Scientist: The target is a DUF2470 domain-containing protein from a Streptosporangiales bacterium.

Target sequence: MVRVRSYVGTNGDLFVLADERTQARRALHELVHRTDDLDVPGLLDLLDVPPVRTDLPRARSCVAGWVEALRETEQRDAAVDLAAARPAADLLSVGDTATLYRLHVAEISLTTGDTTYDVDVDEFCAVEPDPLYESEHEVTDHLQRYHYDELTQWALHRLDADERRTLRQVTISGVDRYGLDLSCVTATRHARLRVAFSVPVPDEDALGDALRALDHCPCE

Starting minibinder: MSYTFDEDDDDYVLIRHLSRLKNREALALLASAPDDDDEIYELFLRYFRDDTSDYYRRYFRDDDDDDDDDDFLDDVQYQFEKFKKAKRARRRRR

A model of the two together, with the target as the first chain:
């Protein structure tokens, strides 16, 4: 078992980067080059652990497939394309201290809560990486410190009458292009709420408008 | 037509979690023993017993489920069967 970084290509292909300074490069190189097949069956385990909290993983995806060695020109071309779409410093080392492998996806599962989904390969490949991922800590910290009243109102609209009356605390635990995650403490329970945006946020610049649009219904 | 999200919709759950997961550091389990299913299954048992897997089970499950060992073995079997299916798919492409 080895720790790697994964990257998503513009056509949905997955790539695995193994740095020379880790044991991953040696292990992958030996396994891939030991077989006549030029590829190795593997399982990629993806965990969504909030980067700045002690909270448990929000979700897990297991991706089964096979890891293919790329020729030097293929690695360089793929690294350039990946960096053009989403810059990453690790990609600068490809062909020097790091090796890039292609992961051919065959089977995917997603587990969240007590539910495990069988995910279609075409649906998995079509999902774009979240544009708010790298700013999530900064955004949640800012909302928690400076917009607590708004967090409270968003929670109150989604709690029942007893929960509203006994609400003690609201914490924002996450943000993505599709909405917010709120954690609420009431007299009776710890509630986890999802506050969905009406349309996906394309980038961080659009987040302010999406937040202001939450709960614009005047009724009730 | 604008898309309206329902947070209980399976499509909404899938897309928002997968979008976050595609930005993550991953652990890779590589199988070098191509045809011994019993050895691969033991690798899966060892791998899925780690603390990260245990934290994930407890976080997403209520504390009122007393059958955690049965759920664990079902999860391992599920992932093992998907891995075997992936191996068959690779062989058909050759």

All structures and binding effects here come from computation, not measurement.

What happens when the binder's Tyr12 goes to Glu and Leu21 to Ile?

Colleague: The predicted effect is strongly negative. In the first helix, Tyr12 hydrogen-bonds to target Tyr178 and Arg194, while Leu21 nestles against target residues 46–48 and 59–61. The mutant has no reliable placement, so the cause is unclear. The start remains the reference.

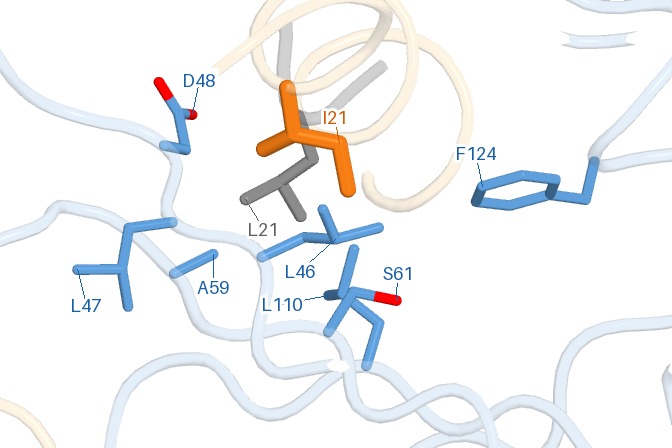
Binder Leu21 to Ile near target Leu46, Ala59 and Ser61, with the old side chain gray, the new one orange and target residues blue. These views use one predicted model apiece and draw its polar contacts as dashes; the text follows the consensus of the predictions, so the two can differ.

Scientist: What about Tyr3 to Glu, Glu25 to Asp, Leu30 to Ile and Arg90 to Trp?

Colleague: That is predicted to strengthen binding, and all four enter the reference. Trp90, in the fourth helix, replaces a salt bridge to target Asp39 with a hydrogen bond and packing, its broad ring lying against target Pro41 and Trp66. Asp25 pairs with target Arg5 instead of Arg3. Ile30 makes only glancing contact and Glu3 nothing lasting. No mutation can be credited alone.

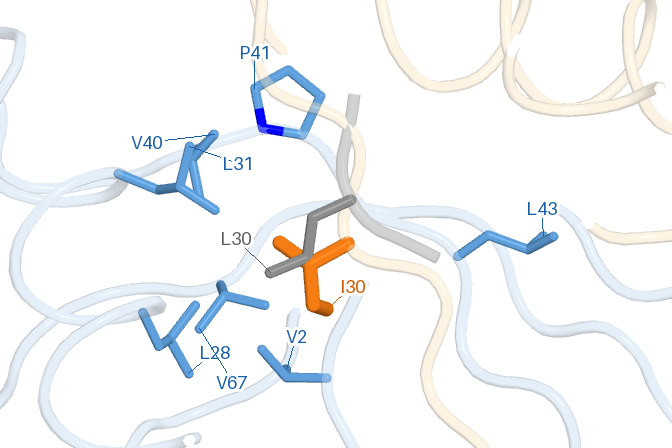
Binder Leu30 to Ile near target Leu28, Leu31 and Val40.

Scientist: Ile30 to Leu, Phe44 to Val, Tyr59 to Leu and Lys85 to Asn?

Colleague: Expect a much weaker binder. Val44, in the second helix, cannot reach target Leu43 as the ring does. Leu59, in the third, gives up contacts around target Pro57, and neutral Asn85 loses the salt bridge to target Glu107. Leu30 only grazes the surface. The reference stands.

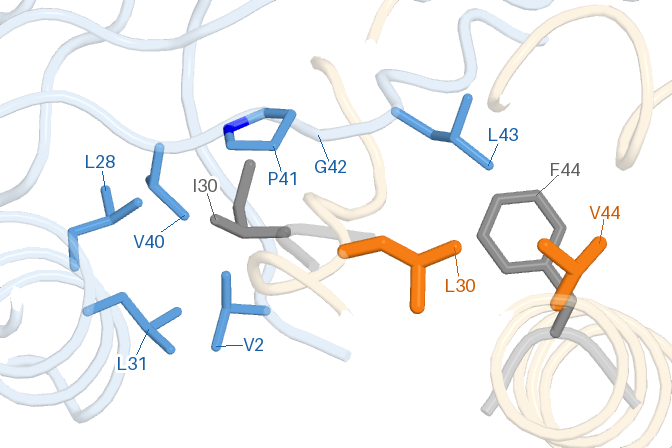
Binder Ile30 to Leu and Phe44 to Val near target Pro41, Gly42 and Leu43.

Scientist: Ser19 to Glu with Lys82 to Ala?

Colleague: Both are dropped, as they are predicted to weaken binding sharply. Ser19, in the first helix, hydrogen-bonds to the target backbone at Glu128 and Asp130. Glu19 keeps only a backbone-to-backbone bond there and brings negative charge near Asp130. Ala82 forfeits salt bridges to target Glu107 and Asp118. Either could be costly.

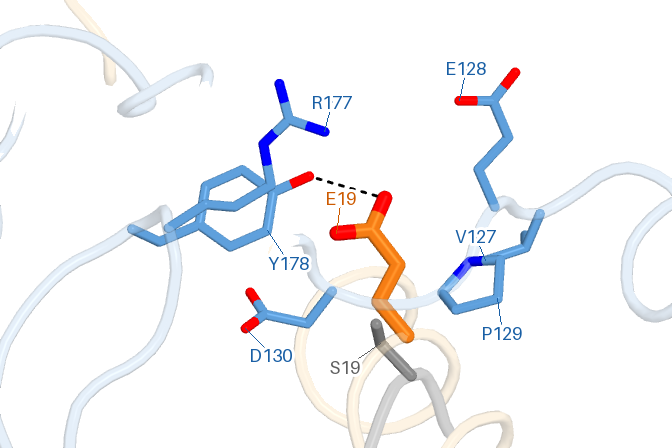
Binder Ser19 to Glu beside target Glu128, Asp130 and Tyr178.

Scientist: And Leu18 to Phe, Leu21 to Val, Lys22 to Asp and Tyr59 to Glu?

Colleague: These are expected to hurt, so the reference holds. Phe18 keeps target Leu110 but leaves Phe124 and Val127, and the other three lose steady contact. Lys22 packs against that same target pair and hydrogen-bonds to their backbone, which a short, acidic side chain probably cannot imitate.

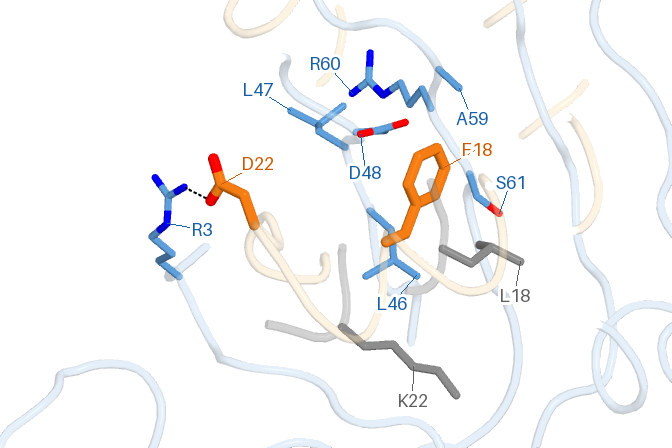
Binder Lys22 to Asp and Leu18 to Phe near target Leu46, Asp48 and Ser61, with the old binder overlaid on the new pose.

Scientist: How does Ala33 to Leu with Phe83 to Leu fare?

Colleague: Binding is predicted to weaken greatly, and neither stays. Phe83, in the fourth helix, covers target Pro41 and Gly42, while Leu83 touches only Gly42. A flat ring may suit that patch better. Leu33, in a loop, finds no steady partner.

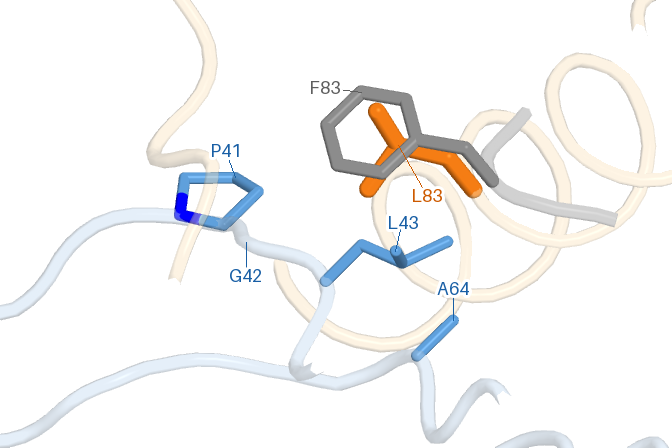
Binder Phe83 to Leu beside target Pro41 and Gly42.

Scientist: Suppose Asp10 goes to Thr, Leu21 to Val, Tyr56 to Met and Lys82 to Gln.

Colleague: The set is discarded for a large negative predicted effect. Thr10 still meets target Tyr117, but shorter Val21 misses target Leu47 and Arg60, and Met56 loses Arg60 too. Uncharged Gln82 abandons both salt bridges, again suggesting that this acidic patch prefers a positive partner.

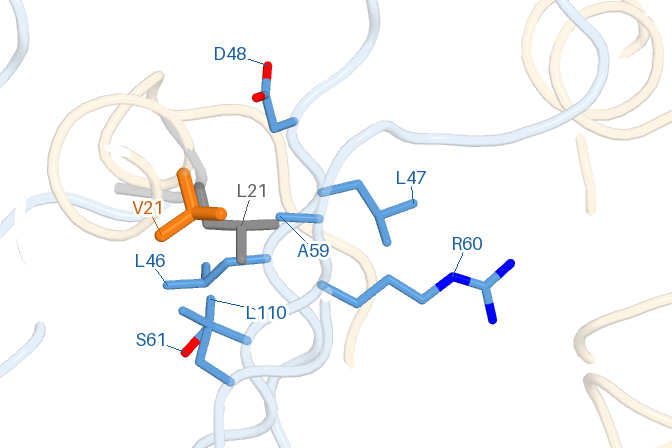
Binder Leu21 to Val among target Leu46, Leu47, Ala59 and Arg60.

Scientist: What of Glu7 to Gly, Ser19 to Asp, Ala28 to Asp and Tyr59 to Phe?

Colleague: They are expected to hurt badly, leaving the reference unchanged. Asp28 gains a salt bridge to target Arg3, but Gly7 loses target Arg194, and Phe59 lacks tyrosine's hydrogen bond to the target's Arg58 backbone. Asp19, like Glu19, sits near target Asp130, so repulsion may contribute.

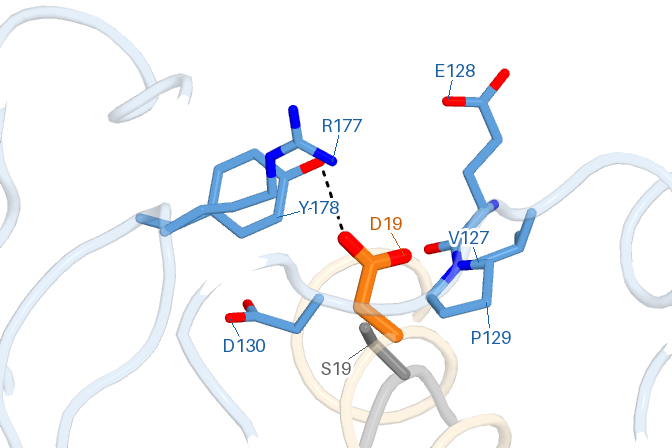
Binder Ser19 to Asp near target Val127, Asp130 and Tyr178.

Scientist: Ala26 to Gly and Ala33 to Asp?

Colleague: This is expected to be a stronger binder and becomes the reference. Gly26, just before the binder's strand, trades a backbone bond with target Val4 for one with Ser6, perhaps through glycine's flexibility. Asp33 only brushes target Arg34, while binder Pro34 and Phe48 gain packing on target Pro41 and Leu43, respectively. The two mutations' shares are unresolved.

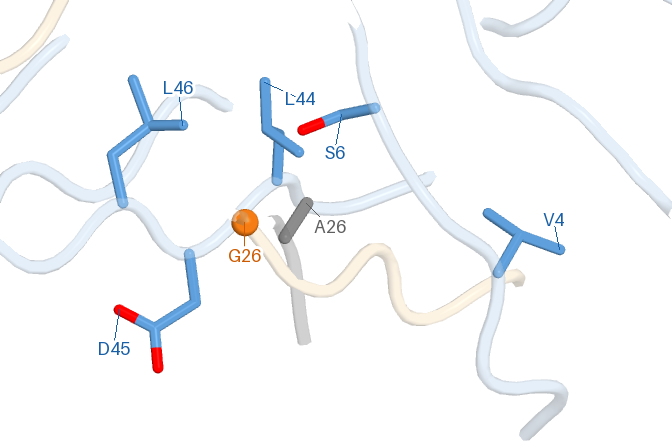
Binder Ala26 to Gly near target Val4, Ser6 and Leu44.

Scientist: How about Ser19 to Glu with Tyr78 to Arg?

Colleague: The pair is predicted to weaken binding substantially and is left out. Glu19 again crowds target Asp130 with like charge. In the fourth helix, Arg78 hardly meets target Thr116, whereas the tyrosine ring rests on both Thr116 and Ser109.

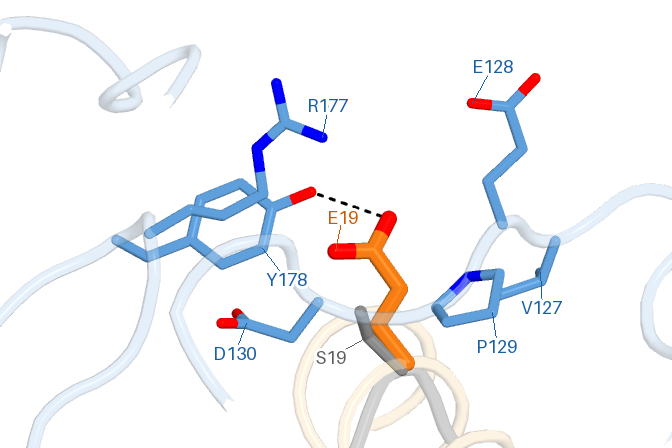
Binder Ser19 to Glu near target Glu128, Pro129 and Asp130.

Scientist: Ala31 to Leu and Tyr59 to Phe?

Colleague: The predicted effect is negative, so we keep the reference. Leu31 reaches target Leu28 and Leu31, but its backbone bond to target Pro41 passes to binder Ser32. Phe59 moves from target Leu56 to Pro57, Arg60 and Thr111. The packing gained by binder Pro34 and Phe48 disappears, which may outweigh these additions.

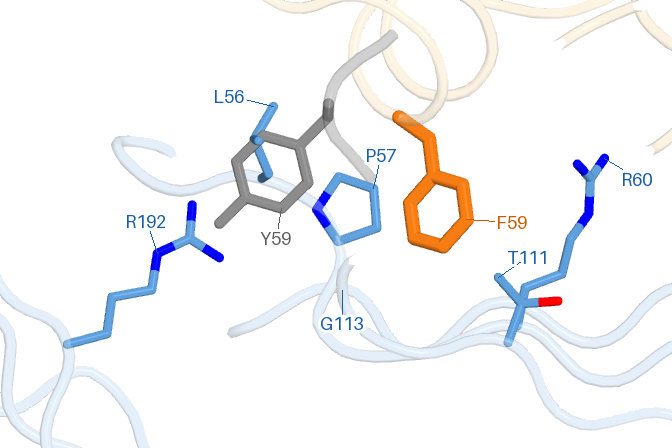
Binder Tyr59 to Phe near target Leu56, Pro57 and Thr111.

Scientist: And Tyr56 to Val with Trp90 to Phe?

Colleague: A far weaker binder is expected, and neither carries forward. Position 56 has no steady contact either way. Phe90 retains target Trp66 but loses Pro41 and, lacking tryptophan's ring NH, the hydrogen bond to target Asp39. That loss is plausibly important, though Val56 could disturb the binder's fold.

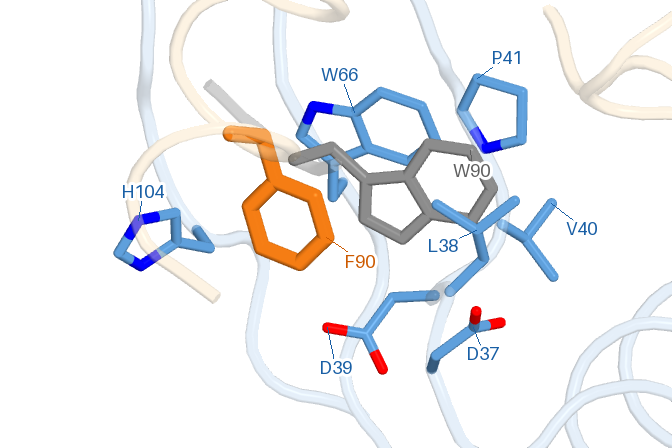
Binder Trp90 to Phe among target Asp39, Pro41 and Trp66.

Scientist: What about Glu3 to Asn, Arg20 to Ser, Tyr47 to Trp and Trp90 to Leu?

Colleague: Predicted binding is much weaker, so the reference stays. Arg20, in the first helix, forms salt bridges with target Glu136, Asp176 and Asp181, whereas Ser20 offers only a hydrogen bond to target Asp48. Trp47 and Leu90 still pack but lose hydrogen bonds to target Asp45 and Asp39, respectively. Asn3 makes little contact.

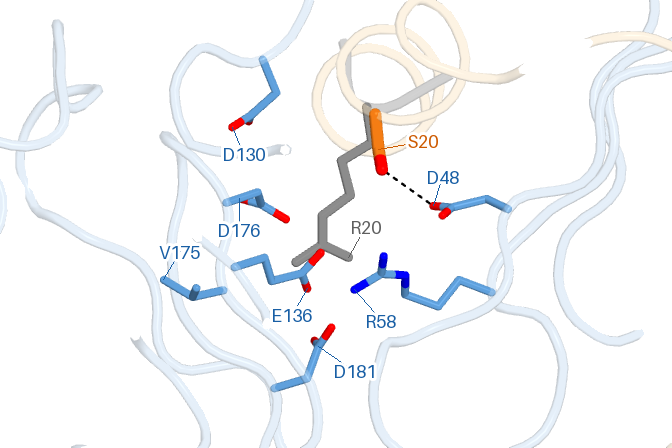
Binder Arg20 to Ser near target Asp48, Glu136, Asp176 and Asp181.

Scientist: Met1 to Ser, Ala28 to Val, Leu29 to Ser and Arg61 to Lys?

Colleague: These are expected to hurt considerably and are set aside. In the binder's strand, Val28 packs against target Val4 and Leu44, and Ser29 keeps the backbone bond to target Leu43. Positions 1 and 61 have no lasting contact. The binder shifts and its Ser19 loses hydrogen bonds, but the local contacts don't explain why.

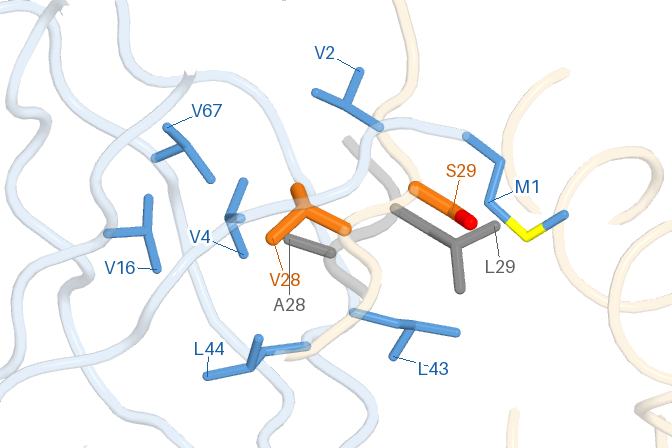
Binder Ala28 to Val and Leu29 to Ser near target Val2, Val4 and Leu43.

Scientist: Asn23 to Met and Arg24 to Trp?

Colleague: The predicted effect is heavily negative, and neither is kept. Both loop residues gain contacts, Met23 with target Pro129 and Glu134, and Trp24 with target residues 46–48. However, binder Leu14 loses target Leu110, and binder Leu18 loses target Phe124. The added bulk may unseat the first helix.

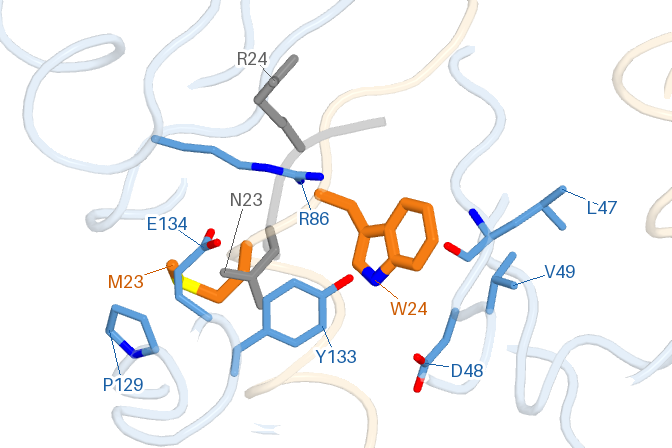
Binder Arg24 to Trp and Asn23 to Met near target Leu47, Pro129 and Tyr133.

Scientist: Which design comes out best?

Colleague: The reference carrying Glu3, Asp25, Gly26, Ile30, Asp33 and Trp90, which is predicted to bind far more strongly than the start.

Final sequence: MSETFDEDDDDYVLIRHLSRLKNRDGLALIASDPDDDDEIYELFLRYFRDDTSDYYRRYFRDDDDDDDDDDFLDDVQYQFEKFKKAKRAWRRRR

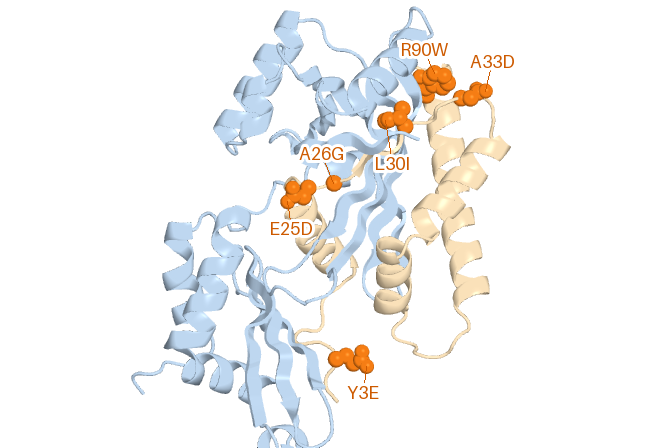
The final complex, with the target pale blue, the binder pale orange and side chains differing from the start as orange spheres.

Scientist: So what does this target want from a binder?

Colleague: Every step combines mutations, so individual preferences are inferences. In the binder's first helix, the predictions favor Tyr12 against target Tyr178, leucines at 18 and 21 for packing, small, neutral Ser19, and long, positive Arg20 and Lys22. Flexible Gly26 leads into a strand that pairs with the target's backbone around Leu43 and Asp45.

Elsewhere, they favor binder aromatics at 44, 78 and 83, Tyr47 for target Asp45, and lysines at 82 and 85 facing target Glu107. Binder Trp90 supplies both a broad ring and a hydrogen-bond donor for target Asp39.

They argue against acids at binder position 19, beta-branched residues at 21, removing charge at 20 or 82, and bulky hydrophobics at 23 and 24, even when these add local contacts.